# Fitting a minibinder to a helix and its neighboring loops

A glutamate sits on a short helix near the N-terminus of a DUF4913 domain-containing protein from Actinomycetes, its negative charge flanked by alanines and leucines. That protein is our target, and the binder is a helical miniprotein of 80 residues. All structures and binding outcomes here are computed predictions, not laboratory measurements.

Target sequence: MTNQLAHFEPFPEPPALILEYIAARSAEDSVVDGPAPWDLGALSPELIQPMPAWLDSVCRWLNRTYAWQPQDVIPPCWTKHEGLGYEIAALAFARTDAFADAGSVVIWHEQYDRFVARMNRVLGKAGDECRVGRHEDRPARFQLAAWPAQAPGGDEEPLLTERVEETAG

Starting binder: SEEELQRELRRLIKIWRKILQPHYARRRNTRRSLRAARGAGNEDDAEGYEAKLAHVEANIEENESHFEFRRAQIRAKYAQ

Predicted complex (target, then binder):
Amino acid sequence: MTNQLAHFEPFPEPPALILEYIAARSAEDSVVDGPAPWDLGALSPELIQPMPAWLDSVCRWLNRTYAWQPQDVIPPCWTKHEGLGYEIAALAFARTDAFADAGSVVIWHEQYDRFVARMNRVLGKAGDECRVGRHEDRPARFQLAAWPAQAPGGDEEPLLTERVEETAG
Amino acid sequence: SEEELQRELRRLIKIWRKILQPHYARRRNTRRSLRAARGAGNEDDAEGYEAKLAHVEANIEENESHFEFRRAQIRAKYAQ
């Protein structure tokens, strides 16, 4: 009898630079005071550079492993849909962490399922073209002019800096 | 200074020992599974474990290469 489980593909590991960054942030003697790696818009150029290739491999792995229906497929142009980029980064890092125990694994699968639903709301009809490699831009749905362009936080620390600065307390 | 260099190297080594240790365990376990499959004559299972072993070894190679690059980078930072 053949062991079909021997052929299961492992989840793509983060790039070594990112693994080192994560470990350095969580070390007890941490001197790293940088953003969480899933906060894509806050990353330095050095940290963001390897992320697209890794996250693209994650998308391909998710599609091969879980995309049972056409609408489950993450489009190859995911980087052009900023909300998807943030969600995919979150799923990827959560997956790296979640498989430490069975409860976290179950929760991660629930979050993946909800992500697929949100992805379809974000893509709408453009999703059909995006999935076959013909990226279709999102139509403008709202304008940033409804928010003050010069909001007080434009050159300030993030509003939740307490989380970033906070030490065990 | 030499003290700062050694401090940075020790921190880097501590980080990478923690990162690499589960990879080395996974390699060891996969090698064990491969030997067992070969000993039983189960060629299909052996093929699966060979692919899994190649994947683990590629990950280890990438991670070790990055560690060596970072170690050299730190040493260059303090070189005369």

The glutamate is the target's Glu20, and both of the binder's helices meet the helix that carries it. The binder's second helix also runs past the target's Pro10 and N-terminal residues. Each variant below is made from the best design so far and compared with it.

## Around the target's Glu20 and Leu19

The binder's Arg70, on its second helix, rests against the target's Glu20 and forms a salt bridge with it. Is Arg70→Asn an upgrade over the starting design? No, it's a large predicted downgrade. The variant cannot be placed on the target with confidence. Asparagine is short and neutral, so it probably lacks both the reach and the charge to pair with the glutamate.

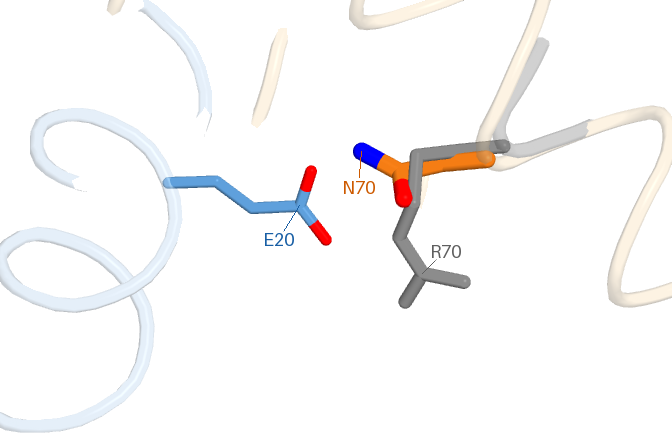
Arg70→Asn beside target Glu20, overlaid on the earlier design's pose, with the old side chain gray, the new one orange and target residues blue. These views use one predicted model apiece and draw its polar contacts as dashes; the text goes by what most predictions agree on, which may be fewer bonds.

On the binder's first helix, Ile19 nestles against the target's Leu19 and Ala23. Would switching to Ile19→Ser improve our hit? No, the prediction is a major setback. No reliable binding arrangement emerges, perhaps because a small, polar serine leaves this greasy patch uncovered.

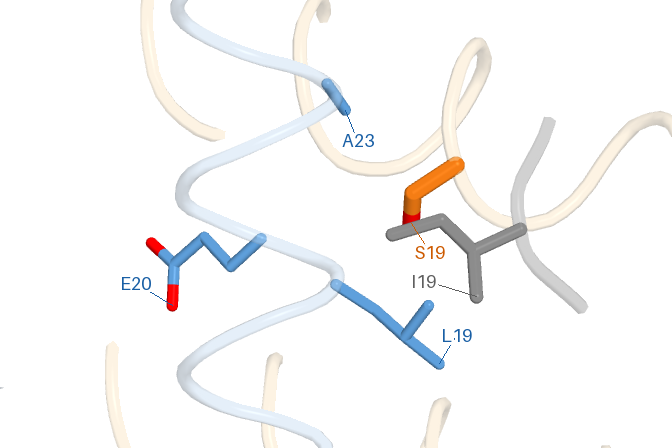
Ile19→Ser with target Leu19, Glu20 and Ala23.

Ile19→Gln offers a longer side chain to the same target pair, Leu19 and Ala23. Would you keep this variant or drop it? Drop it; predicted binding suffers badly. Its placement is uncertain too, which suggests that a polar amide cannot stand in for hydrocarbon here.

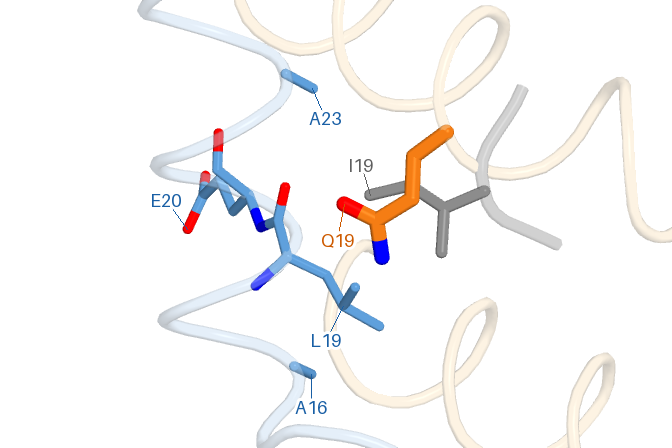
Ile19→Gln with target Ala16, Leu19, Glu20 and Ala23.

Ile19→Trp puts an aromatic ring system where isoleucine meets that patch. If I left it off the panel, would I miss a better binder? No, modelled binding declines steeply. Again the complex is poorly defined. Tryptophan is hydrophobic but probably too bulky, so the position seems to want something both nonpolar and compact.

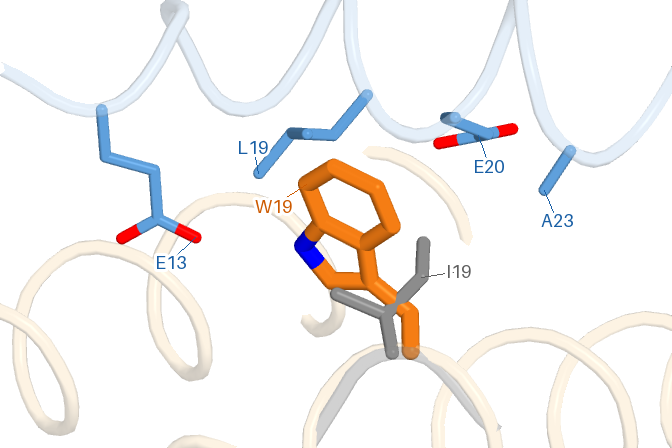
Ile19→Trp overlaid on the earlier design's pose, with target Glu13, Leu19, Glu20 and Ala23.

## Along the binder's second helix

The binder's Glu62 only grazes the target's Pro15 and Ala16. Is the Glu62→Asp variant a tighter or a looser binder? Neither; predicted affinity roughly matches the starting design, which stays in place. Aspartate keeps the charge and still brushes Ala16. Elsewhere, binder Asn63 gains a hydrogen bond to target Glu13 while binder Ile15 loses its packing against Glu20, changes that may offset each other.

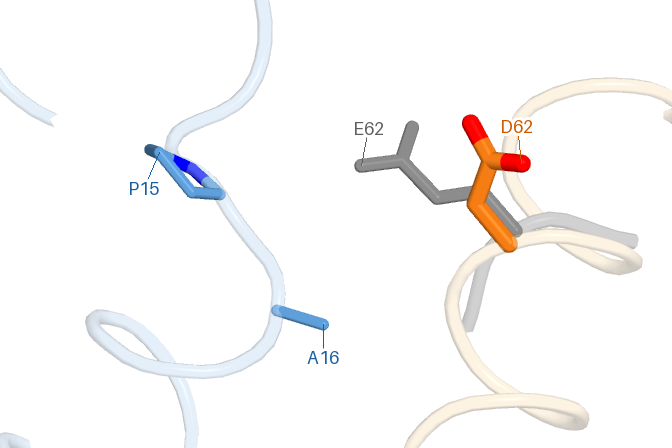
Glu62→Asp with target Pro15 and Ala16.

Along this helix, the binder's Asp44 skims the target's Thr2 and His7, and Asp45 lies against target Asn3 and hydrogen bonds to its backbone. Binder His55 leans on target Pro10, while His66 covers target Ala16 and Leu17 and hydrogen bonds to Glu20. Does combining Asp44→Leu, Asp45→Met, His55→Val and His66→Phe weaken the interaction? Yes, it is predicted to. The variant has no trustworthy docked structure. Its nonpolar side chains cannot make the old hydrogen bonds, which is a plausible cause, but no single edit can be blamed.

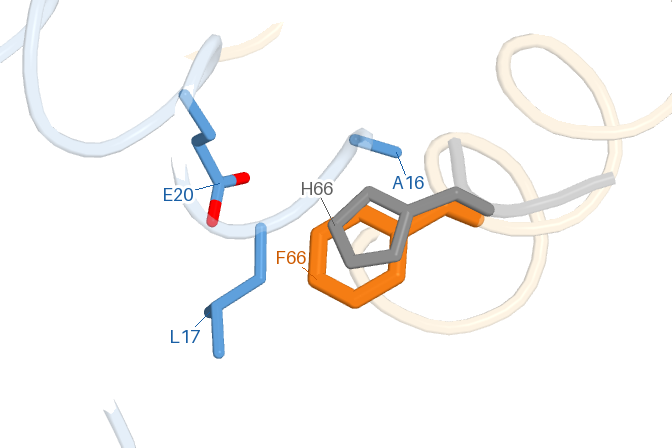
His66→Phe with target Ala16, Leu17 and Glu20.

Arg70→His places an imidazole ring at the binder's salt bridge with target Glu20. Is it an upgrade over the best design so far? No, it's a severe downgrade in predicted binding. The binder finds no convincing position. Histidine is shorter than arginine and mostly uncharged at neutral pH, so it likely shares asparagine's problem.

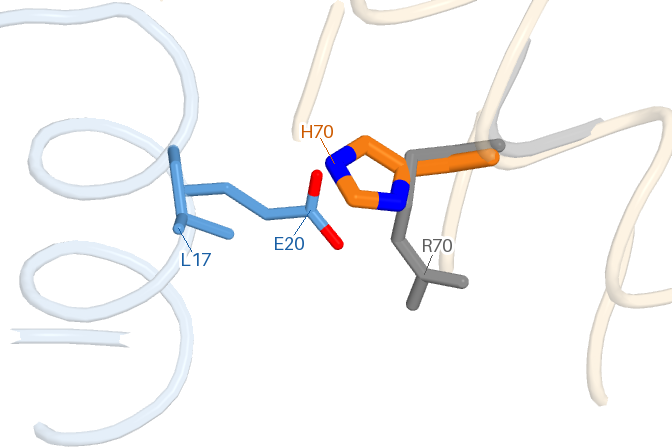
Arg70→His overlaid on the earlier design's pose, with target Leu17 and Glu20.

Near the start of the second helix, the binder's Asp44 makes only glancing contact with the target's Thr2 and His7. Would switching to Asp44→His improve our hit? Yes, it's a predicted improvement, and this becomes the best design so far. His44 packs against both residues, and its backbone hydrogen bonds to His7. The ring probably offers them a broader surface than the small carboxylate does.

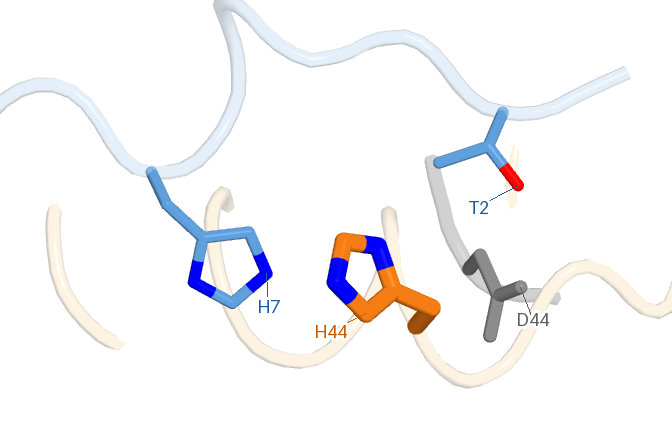
Asp44→His with target Thr2 and His7.

With His44 in place, the binder's Glu62 hydrogen bonds to the backbone of target Ala16. Would you keep or drop Glu62→Asp in this setting? Either way; computed binding hardly shifts, and Glu62 stays. The shorter aspartate loses that bond and just brushes Ala16, while the backbone of binder Gly48 gains a hydrogen bond to target His7. The Ala16 bond appears to be minor or easily compensated.

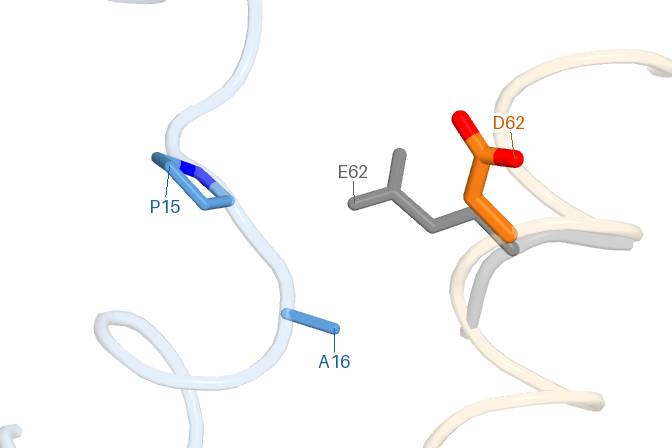
Glu62→Asp with target Pro15 and Ala16.

Arg70→Ser leaves a small hydroxyl side chain where the binder's arginine pairs with target Glu20. Would skipping it mean missing a better binder? No, predicted binding falls sharply. As with asparagine and histidine, no dependable complex forms in the prediction. All three replacements give up length and a firm positive charge, which points to the salt bridge as an anchor.

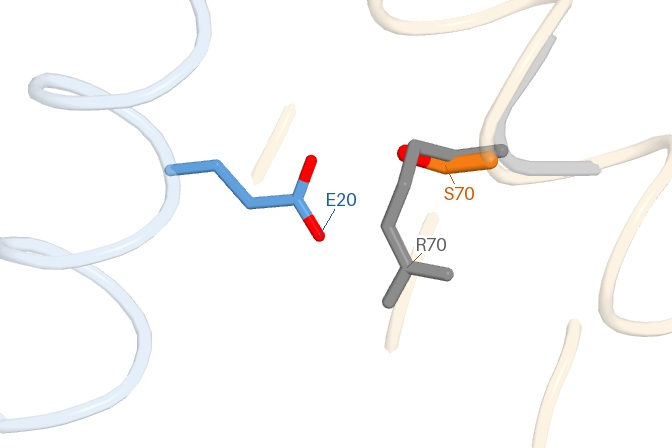
Arg70→Ser overlaid on the earlier design's pose, with target Glu20.

One turn away, the binder's His66 sits on the target's Ala16 and Leu17 and hydrogen bonds to Glu20. Is the His66→Arg variant tighter or looser than the best design so far? Much looser, by prediction. Its contacts are too uncertain to read. Extra positive charge near a glutamate sounds attractive, but a long, flexible arginine may not fit where a compact ring both packs and bonds.

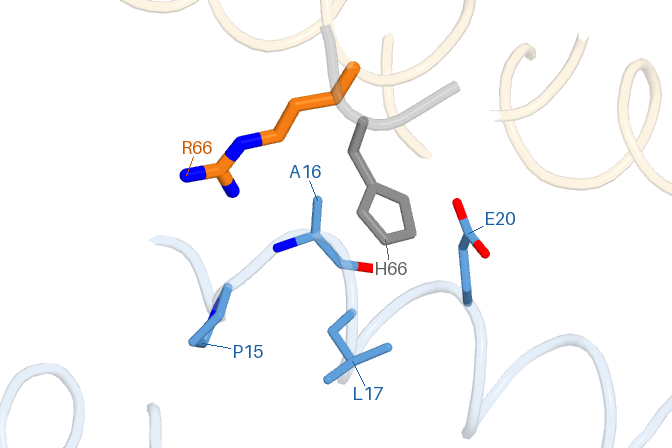
His66→Arg with target Pro15, Ala16, Leu17 and Glu20.

The binder's loop residue Asn42 hydrogen bonds to the backbone of target Met1, Glu47 rests on target His7, and Glu62 bonds to the backbone of target Ala16. His66 still meets the target's Ala16, Leu17 and Glu20. Do Asn42→Gln, Glu47→Asp, Glu62→Asp and His66→Met together weaken the interaction? Yes, the modelled interaction weakens greatly. There is no clear bound structure to inspect. Glu62→Asp alone changes little, and every variant lacking His66 has fared poorly, so His66→Met is a reasonable suspect, though its effect is not isolated.

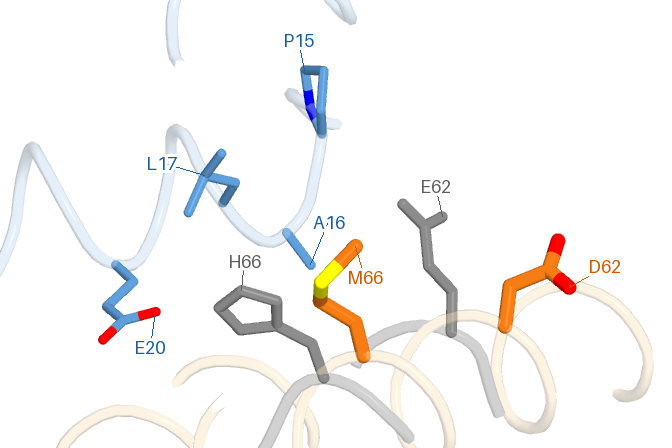
His66→Met and Glu62→Asp with target Pro15, Ala16, Leu17 and Glu20.

## The target's N-terminal stretch and the binder's first helix

The binder's Lys52 hydrogen bonds to the backbone of target Leu5 and lies against Phe8. Is Lys52→Arg an upgrade? Yes, it's a predicted upgrade, and it is carried forward. Arg52 gives up the Phe8 packing but bonds to the backbones of both Leu5 and Ala6. Binder His44 now also packs and hydrogen bonds with target Gln4, and the backbone of binder Gly48 bonds to His7. Arginine's broad, donor-rich tip may help settle this whole stretch against the binder.

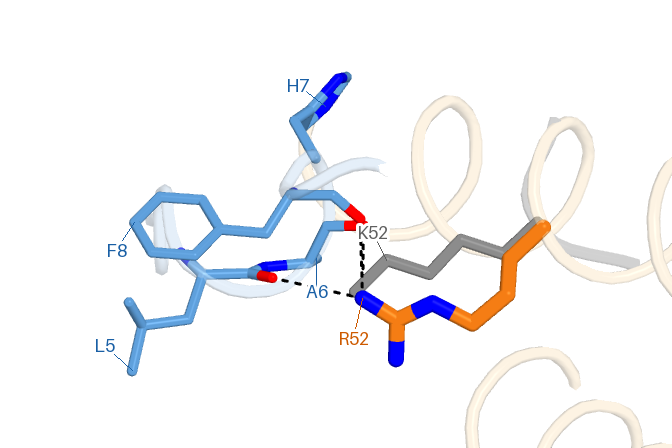
Lys52→Arg with target Leu5, Ala6, His7 and Phe8.

On the binder's first helix, Ile13 has no lasting contact with the target, Ile19 meets target Leu19 and Ala23, and His23 packs and hydrogen bonds with target Glu13. On the second, Arg52 holds the backbone of target Leu5 and Ala6. Would adopting Ile13→Ser, Ile19→Val, His23→Phe and Arg52→Lys together improve our hit? Yes, predicted binding improves, and all four edits enter the best design so far.

Val19 still touches target Leu19, and Phe23 spans Glu13 and Leu19. The restored Lys52 bonds to the backbones of Leu5 and Ala6 and packs against Ala6, so those bonds do not require arginine. Binder Lys18 gains packing with target Ala23 and a hydrogen bond to Ser26, while binder Asn59 trades its hydrogen bond to Glu13 for packing. Valine and phenylalanine may jointly cover Leu19 better, but the credit belongs to the combination.

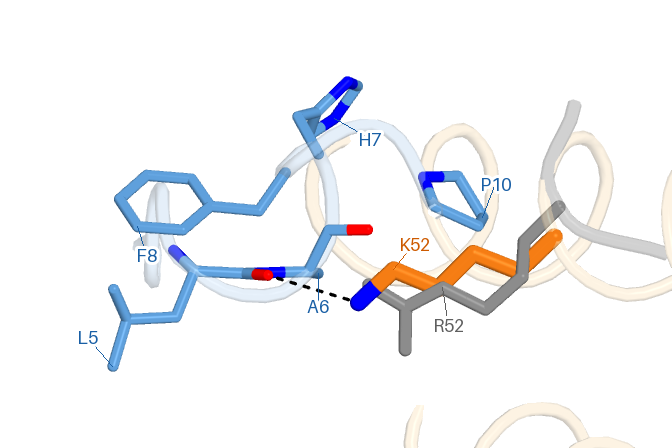
Arg52→Lys with target Leu5, Ala6, His7, Phe8 and Pro10.

The binder's Gly48 has no side chain and hydrogen bonds to target His7 through its backbone. Would you keep the Gly48→Asn variant or drop it? Drop it; predicted binding suffers. Asn48 presses against the target's Ala6 and His7, and binder Lys14 gains a salt bridge with target Asp29. However, His44 loses its hydrogen bonds to Gln4 and His7, along with its packing against His7. The added side chain probably nudges the target away from His44.

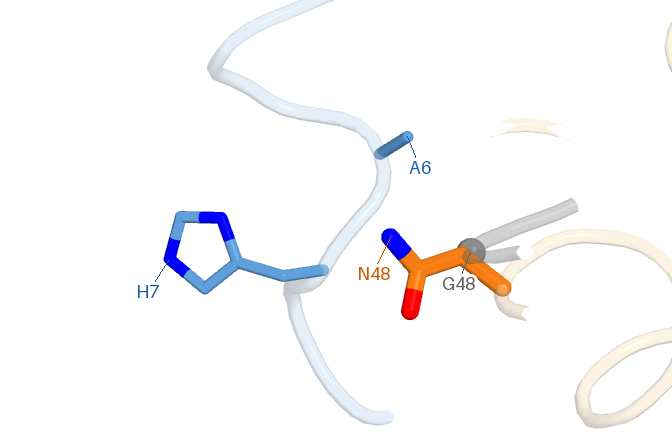
Gly48→Asn with target Ala6 and His7.

The binder's Glu4 makes no consistent target contact, Val19 touches target Leu19, and Phe23 covers target Glu13 and Leu19. His44 engages the target's Thr2, Gln4 and His7. If I passed over a variant with Glu4→Ala, Val19→Ile, Phe23→His and His44→Asp, would I miss a better binder? No, computed binding declines.

Ile19 still meets Leu19, but His23 packs and bonds only with Glu13. Asp44 hydrogen bonds to His7 without histidine's packing or its bond to Gln4. Binder Trp16 gains packing against target Ala16 and Glu20, while Lys18 lets go of Ala23 and Ser26, and Gly48 loses its bond to His7. The decline fits the earlier benefit of His44, although the other edits may contribute.

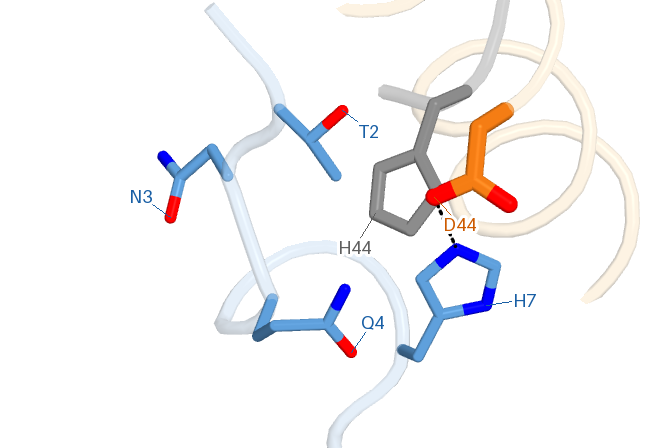
His44→Asp with target Thr2, Asn3, Gln4 and His7.

## The whole interface

The best design overall differs from the start by Ile13→Ser, Ile19→Val, His23→Phe and Asp44→His, with position 52 back at lysine. It is predicted to bind far better than the starting design, and its interface is modelled with confidence.

Final binder: SEEELQRELRRLSKIWRKVLQPFYARRRNTRRSLRAARGAGNEHDAEGYEAKLAHVEANIEENESHFEFRRAQIRAKYAQ

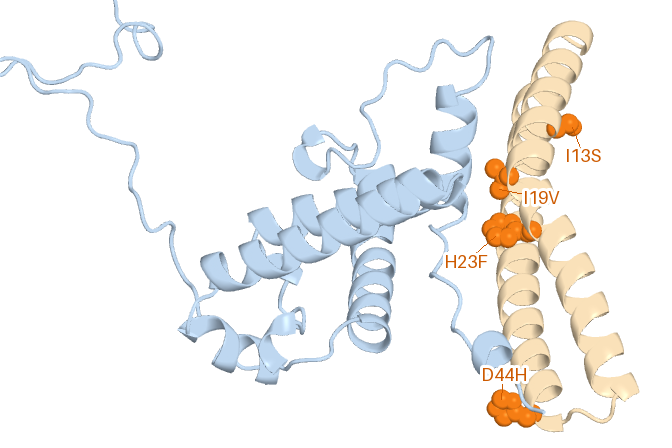
The final complex, with the target pale blue, the binder pale orange and side chains that differ from the start shown as orange spheres.

At the target's Glu20, the predictions favor a long, positive arginine at binder position 70, supported by a histidine at 66 that both packs and hydrogen bonds. Against the target's Leu19, they favor a compact, branched hydrophobic residue at binder position 19, either isoleucine or valine. Phenylalanine at 23 extends that cover, though it appears only in combination with other edits.

Along the target's N-terminal stretch, the predictions favor a histidine ring at binder position 44, room left by glycine at 48, and lysine or arginine at 52 to donate hydrogen bonds to the target's backbone. Position 62 accepts either glutamate or aspartate. The choices they disfavor are shorter, uncharged residues at 70, arginine at 66, polar or oversized side chains at 19, asparagine at 48, and wholesale replacement of the second helix's polar contacts with greasy ones.